# Fitting a minibinder to a DUF1566 protein

A surface that mixes aromatic rings, exposed backbone and charges of both signs is awkward to grip: a binder must cover the oily parts without stranding polar groups away from water. This is the problem facing a 69-residue minibinder against a DUF1566 domain-containing protein from Pseudomonadota. All structures and binding changes here are computed by a model, not measured.

Target sequence: MQQIRIPPLAEGEIYLCGLVNATGDVTHTILLPAEAEKRLSWPDAMEWAKSLNADLPTRAELVIAFEQHRSQFKEAAYWSNTPDADPEYAGWAWYQIFYDGKNDTSRGYELRARAVRRLTI

Starting binder: ELHEVLRRVEERLRRSPDDPDQAAAELRAAIGELRRRGIRLGPEDIAELQRRFGSKSREVRRVLRALAQ

Predicted starting complex, target first:
């Protein structure tokens, strides 16, 4: 049986997922213990994650987090790093609701943020 | 009458800012109350609602656009 090995984790880190691209590279996404101390606008949430040398999760990563790591998040909405692709909604970004699993985009909300780091092997 | 309804919606949203579904639900409830009282929303009222709430979410914007129909 072949086993997938995850990279070493620091204290408080949680392995979120591994995604394989079309060329076979694996990107491991690791959930950091940090959460923003208050709700933030999307630009401020992006800057907060950057200040940690980290990123916000992608929309896809937050869906995985809801399905497989729900207990690691508050029962609230969390920002992704994923902008709304519709030109009518420029400056809007996706968020994931952890009490019901719905998602949508917003520009006007201030929401929670958690940070991730990624490692491609 | 519209001013008071908007103030009430804003107050409830301020108390619970982290619940994106609550904004749409509160707005639907407020509109329903206005309709039951026979208070009709004009184009200027709809524009004000879009200004105040139109950036909250796609769902909220969709609710507001439905008022124009």
């Amino acid at each position: 049986m072949q086993q997938i090995r995850i990279p070493p984790l620091a204290e408080g880190e949680i392995y979120l997922c591994g995604l394989v691209n079309a060329t076979g590279d694996v990107t491991h996404t690791i959930l950091l213990p940090a959460e923003a101390e208050k709700r933030l606008s999307w630009p401020d949430a992006m800057e907060w994650a950057k200040s940690l040398n980290a990123d916000l999760p992608t929309r896809a990563e937050l869906v995985i987090a809801f399905e497989q790591h729900r207990s690691q998040f508050k029962e609230a909405a969390y920002w992704s790093n994923t902008p709304d692709a519709d030109p009518e909604y420029a400056g809007w970004a996706w968020y994931q609701i952890f009490y019901d699993g719905k998602n949508d985009t917003s520009r006007g909300y201030e929401l929670r943020a958690r940070a991730v780091r990624r490692l491609t092997i | 009458e519209l001013h008071e309804v908007l103030r009430r919606v804003e107050e409830r949203l301020r108390r619970s800012p982290d619940d994106p579904d609550q904004a749409a639900a509160e707005l639907r409830a407020a509109i329903g109350e206005l309709r039951r009282r026979g208070i009709r929303l004009g184009p200027e009222d709809i524009a004000e609602l879009q200004r105040r709430f139109g950036s909250k979410s796609r769902e909220v914007r969709r609710v507001l656009r439905a008022l124009a129909q």

Each mutant is built on and compared with the baseline, the best design so far. Edited residues are the binder's, and their contact partners are the target's.

## 1. P17Q/P20I/K56F

P17 has no steady partner. P20 rests on target A77, Y95, I97 and Y109, while K56 lies against Y109 and makes a backbone hydrogen bond to S106. Do these edits loosen the predicted hold?

Result: No, the modelled hold becomes much firmer, and this mutant becomes the baseline. Q17 meets Y109 and L111, I20 settles against I97 and K102 through D104, and F56 covers G108 and Y109 while keeping the backbone bond. Better burial of oily surface probably helps, though no edit can be credited alone.

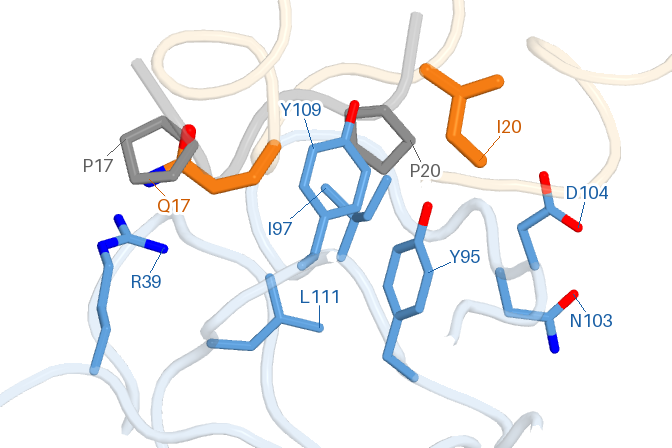
P20I and P17Q near target I97, D104, Y109 and L111, with old side chains gray, new ones orange and target residues blue. Throughout, dashed lines are the polar contacts of just the one model drawn; the description keeps to bonds found in a majority of the models.

## 2. Q17G/I20F/D21A/E59D

Q17 touches Y109 and L111, and I20 sits against I97. D21 forms a salt bridge with K102, and E59 a backbone bond to D104. Does this set reduce predicted binding?

Result: Yes, it falls sharply. G17 gains a backbone bond with A77 but gives up its packing, and F20 occupies P20's former patch. A21 loses the salt bridge, and D59 sits near the like-charged D104; both plausibly hurt.

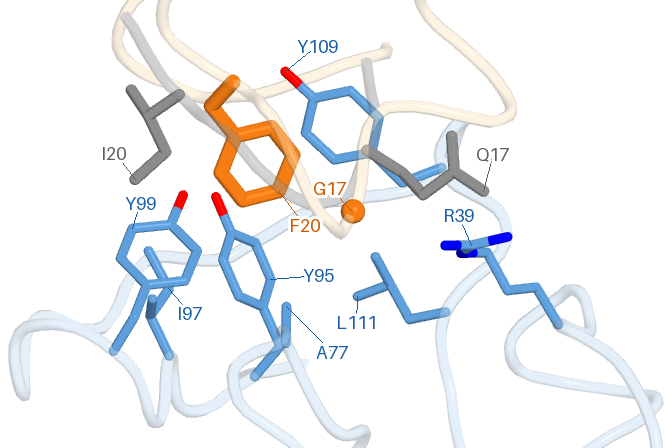
I20F and Q17G near target A77, Y95, I97 and Y109.

## 3. R14Y/F56Y/R61Y/R65S

R14 grazes G108 and Y109, which F56 covers. R61 leans on Y89 and W92, and both R61 and R65 pair with E88. Should this combination be avoided?

Result: Yes, predicted binding drops steeply, and the model cannot place the binder reliably. Removing both positive partners of E88 is a possible cause.

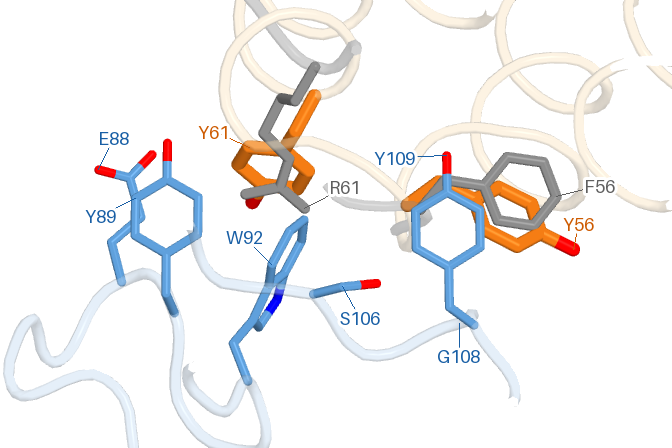
F56Y and R61Y near target E88, Y89, W92 and Y109.

## 4. V5I/I20L/D21E/R58G

V5 has no regular contact, I20 touches I97, and D21 pairs with K102. R58 bridges to D84 and D86, rests on Y89, and makes backbone bonds to D104 and T105. Is the grip expected to weaken?

Result: Yes, the computed grip is far weaker, with no dependable binding position. Leucine's different branching might suit the I97 patch poorly, but the edits cannot be separated.

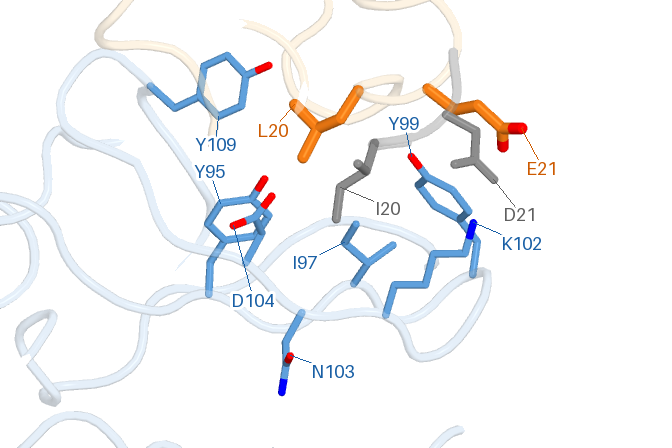
I20L and D21E near target I97, K102 and D104.

## 5. L13V/D19S/S55G/R58G

L13 brushes Y109, and D19 lies near the like-charged D100. S55 rests on R107 and bonds backbone to backbone with R107 and G108. R58 has its salt bridges, Y89 contact and backbone bonds. Do these edits lower predicted binding?

Result: No, they raise it, giving a new baseline. V13 makes a backbone bond to Y109, S19 grazes I97, and binder R62 now pairs with D104. Both glycines keep their backbone bonds, so R58's salt bridges are dispensable here. Relieved repulsion at D100 and a closer backbone fit may explain the gain.

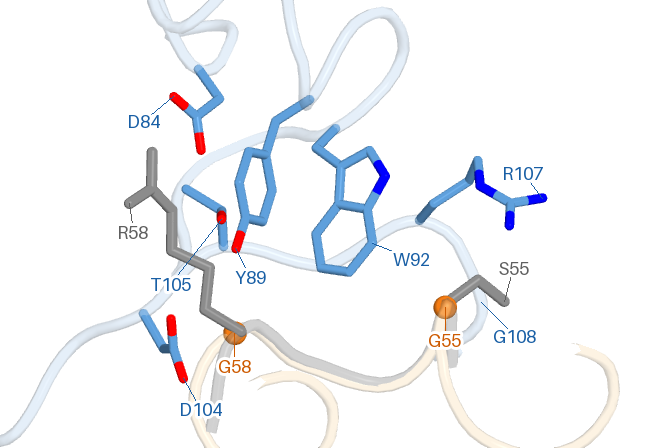
R58G and S55G near target D104, T105, R107 and G108.

## 6. R14N/S19A/G55A/G58R

R14 and S19 touch the target only lightly, while G55 and G58 make backbone bonds along the stretch from D104 to G108. Is this set one to avoid?

Result: Yes, predicted binding plunges and the placement is uncertain. Side chains at 55 and 58 may crowd this baseline's fit, although earlier designs accommodate them.

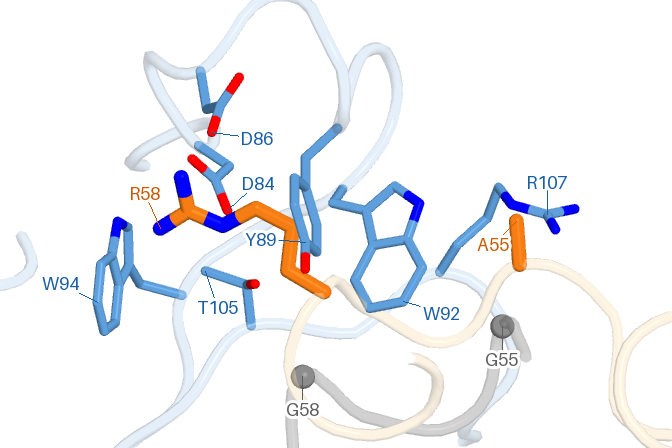
G58R and G55A near target Y89, W92, T105 and R107.

## 7. F56L/E59K/R62N

F56 lies against Y109. E59 has a backbone bond to D104, and R62 a salt bridge with it. Does the modelled hold suffer?

Result: Yes, the predicted hold is greatly reduced, and no trustworthy arrangement emerges. Losing the ring beside Y109 may contribute, as may the removal of R62's charge.

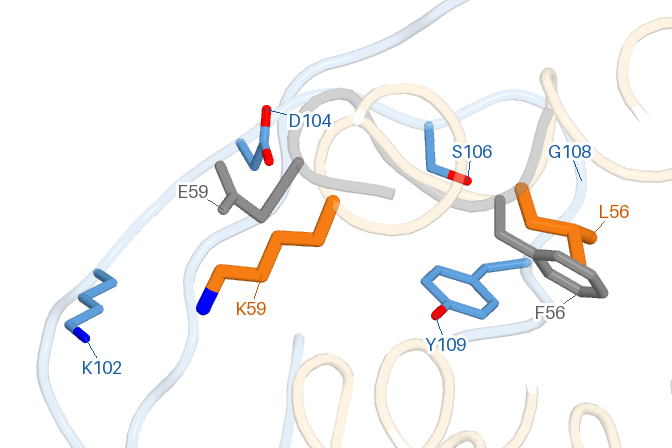
F56L and E59K near target D104, S106 and Y109.

## 8. V13A/R14Y/Q17R/S57E

V13 bonds to Y109, and Q17 contacts R39, Y109 and L111. R14 grazes G108 and Y109, and S57 skims several residues, including W92 and D104. Do these edits cut predicted binding?

Result: Yes, severely, leaving the binder's position unresolved. Repulsion is a possibility, since the edits could put arginine beside R39 and glutamate beside D104.

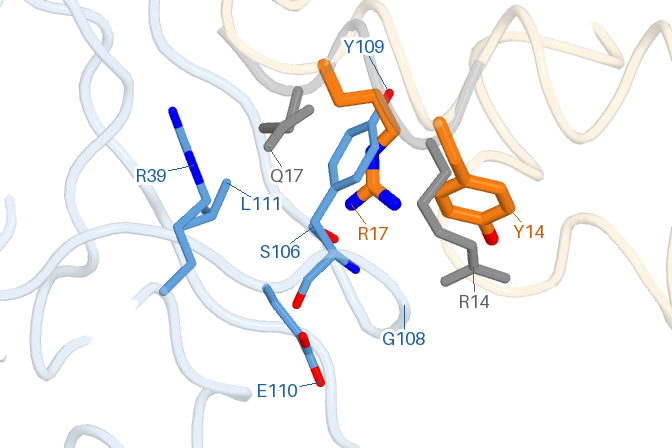
Q17R and R14Y near target R39, Y109 and L111.

## 9. S16M/S19F/R65Y

S16 brushes Y109, S19 brushes I97, and R65 pairs with E88. Should these replacements be avoided?

Result: Yes, computed binding is far poorer, with no convincing complex. Tyrosine cannot supply the charge that suits E88, and bulky groups may not fit where the serines sit.

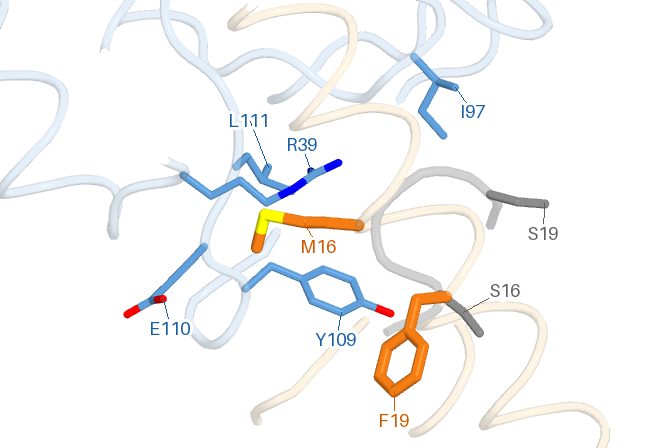
S19F and S16M near target I97, Y109 and L111.

## 10. A23W/G58S/E59K/R65Y

A23 just reaches Y109, G58 and E59 make backbone bonds to D104, and R65 pairs with E88. Does the predicted grip slacken?

Result: Yes, the modelled grip is much looser and the docking uncertain. Tryptophan may be too large at 23, and E88 again loses an arginine partner.

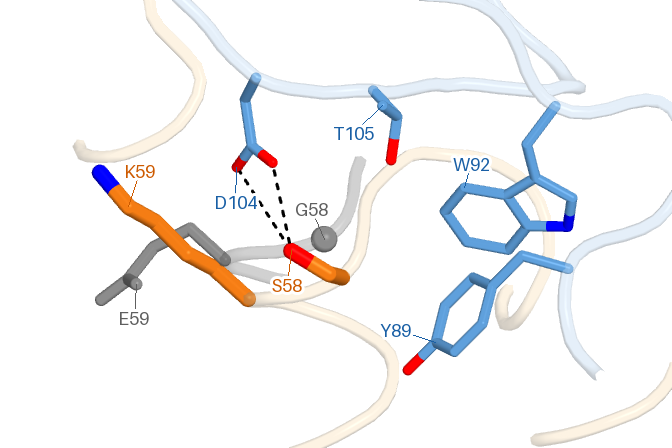
G58S and E59K near target Y89, W92, D104 and T105.

## 11. Q17P/I20F/G38D/G58S

Q17 touches R39, Y109 and L111, and I20 sits against I97. G38 has no steady partner, while G58 bonds to D104 and T105. Does this group reduce predicted binding?

Result: Yes, heavily, and the model settles on no credible fit. As in mutant 2, replacing Q17 and I20 together may undo their packing.

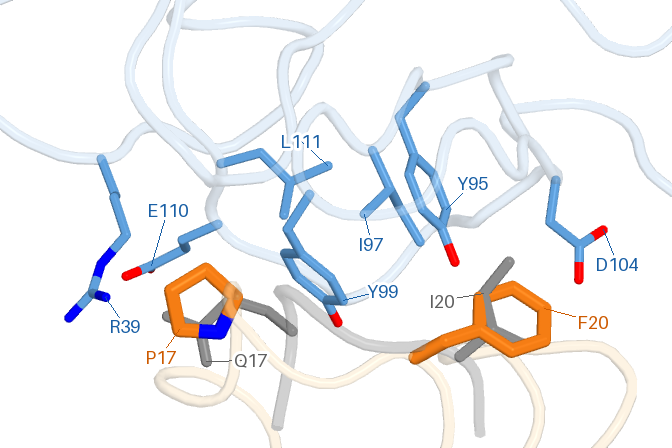
I20F and Q17P near target R39, Y95, I97 and L111.

## 12. R14E/D21E/F56L/E59Q

R14 grazes Y109, and F56 rests on it. D21 pairs with K102 but lies near D100, and E59 bonds to D104. Is this combination best avoided?

Result: Yes, predicted binding drops a long way, without a reliable placement. F56L is shared with mutant 7, hinting that Y109 prefers an aromatic neighbor.

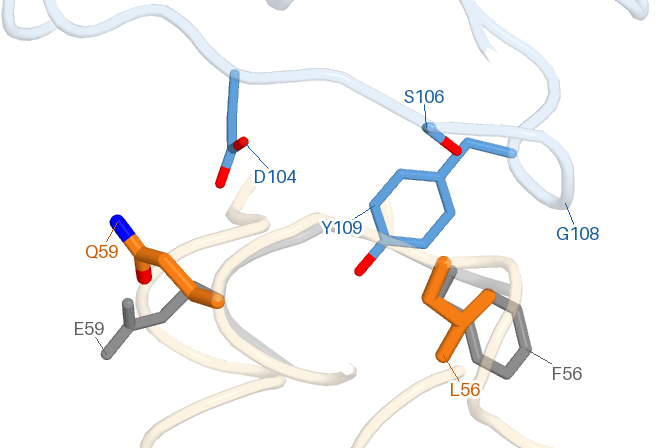
F56L and E59Q near target D104, S106 and Y109.

## 13. R14Y/D18Y/A23M/F56G

R14 and A23 skim Y109, which F56 lies against. D18 pairs with R39, touches A76 and bonds to A77's backbone. Is the hold expected to loosen?

Result: Yes, the computed hold is far weaker, and the binding position is in doubt. Losing both D18's charge and F56's ring probably removes two anchors.

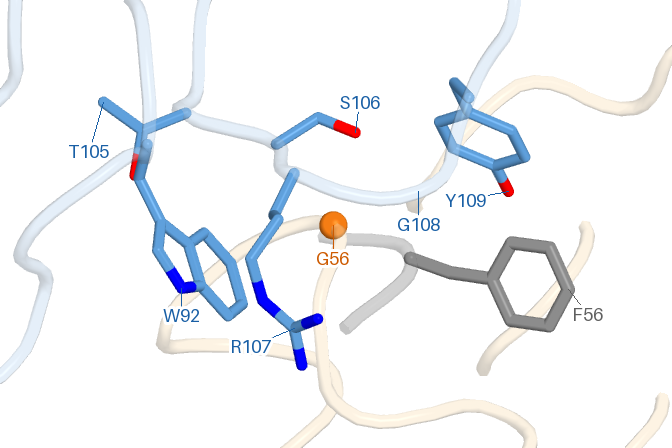
F56G near target S106, G108 and Y109.

## 14. R14N/S16Y/R61W

R14 and S16 make glancing contact with Y109. R61 pairs with E88 and lies against Y89 and W92. Do these edits diminish predicted binding?

Result: Yes, greatly, and no dependable complex appears. Arginine can both lie against rings and pair with an acid; tryptophan offers only the first, which may matter.

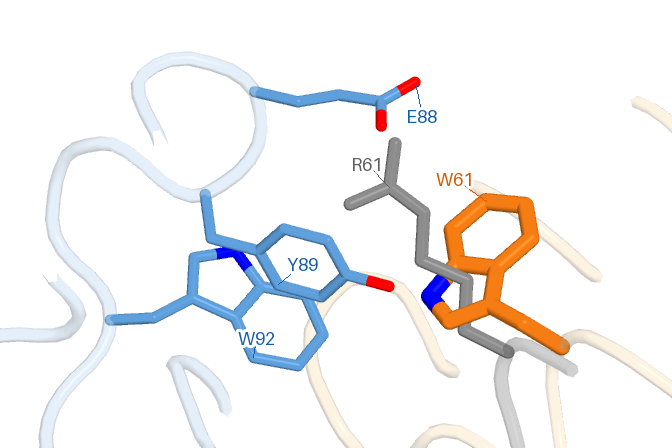
R61W near target E88, Y89 and W92.

## 15. D18S/F56W/R61Q/R62I

D18, R61 and R62 form salt bridges with R39, E88 and D104 respectively, and F56 rests on Y109. Should this set be avoided?

Result: Yes, modelled binding falls steeply and the orientation is unclear. The lost charges are likely contributors, so this says little about tryptophan at 56.

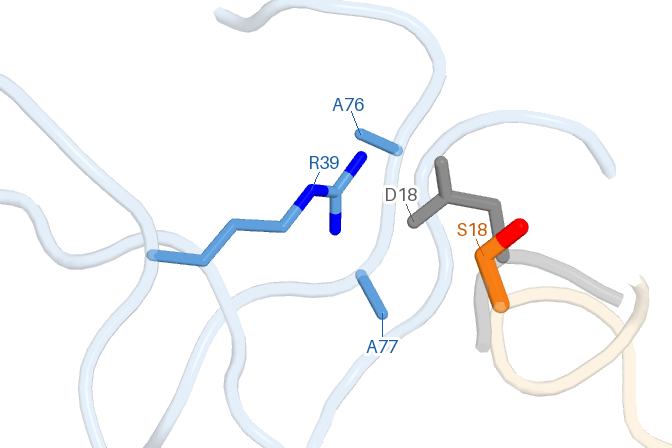
D18S near target R39, A76 and A77.

## 16. D18E/S19A/D21V/E59W

D18 pairs with R39 and D21 with K102. S19 grazes I97, and E59 bonds to D104. Does the predicted grip weaken?

Result: Yes, the computed grip is much reduced, with no secure placement. Valine cannot pair with K102, and glutamate may be too long to reproduce D18's bond to A77.

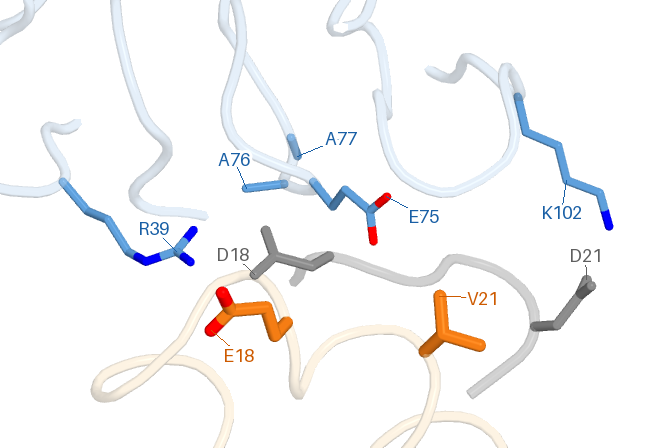
D18E and D21V near target R39, A77 and K102.

## 17. V5I/D21E/D45V/E59R

V5 and D45 lack steady partners. D21 pairs with K102 close to D100, and E59 makes a backbone bond to D104. Does this set reduce predicted binding?

Result: No, it increases it, and the mutant becomes the baseline. I5 and V45 still have no regular contacts. E21 keeps the K102 bridge and no longer crowds D100, while R59 keeps the backbone bond and binder R62 loses its bridge to D104. Less repulsion near the target's acids may help. D21E also appears in mutants 4 and 12, so it is no guarantee on its own.

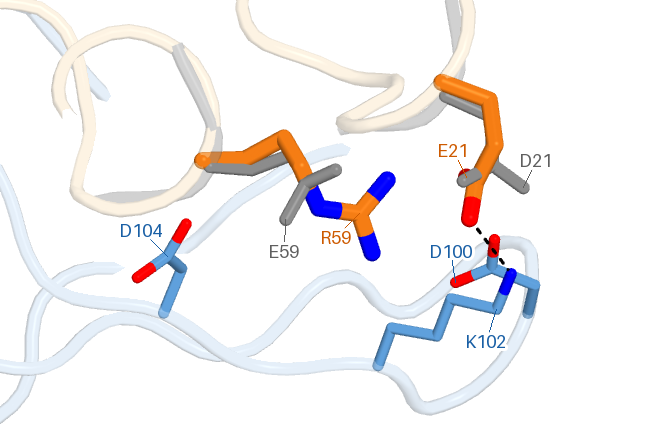
D21E and E59R near target D100, K102 and D104.

## What this target wants

The best design carries the edits of mutants 1, 5 and 17. It has a confidently modelled interface and is predicted to bind far better than the start.

Final binder: ELHEILRRVEERVRRSQDSIEQAAAELRAAIGELRRRGIRLGPEVIAELQRRFGGFSGRVRRVLRALAQ

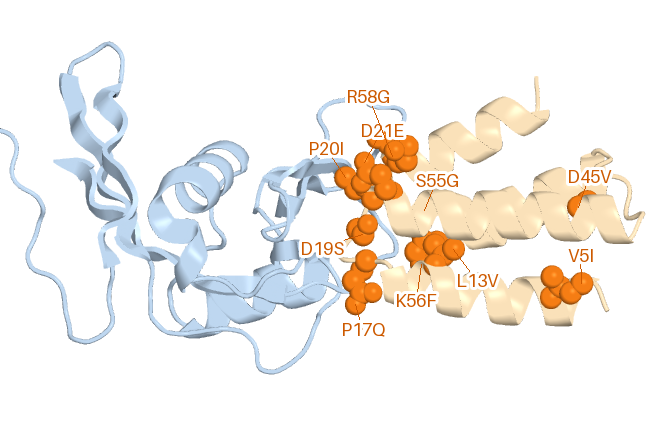
The final complex, with the target pale blue, the binder pale orange and side chains that differ from the start as orange spheres.

Because edits come in groups, preferences at single positions are inferences. For packing, the predictions favor binder F56 and Q17 around target Y109, and branched, oily I20 against I97. They favor glycines at 55 and 58, whose backbones bond along target D104 to G108, supported by backbone bonds from V13, F56 and R59.

For charge, they favor acids at binder 18 and 21, facing target R39 and K102, and arginines at 61 and 65, facing E88, with R61 also lying against Y89 and W92. They disfavor removing these pairs, crowding target D100 or D104 with acids, and adding bulk at lightly touching binder positions such as 14, 16, 19 and 23.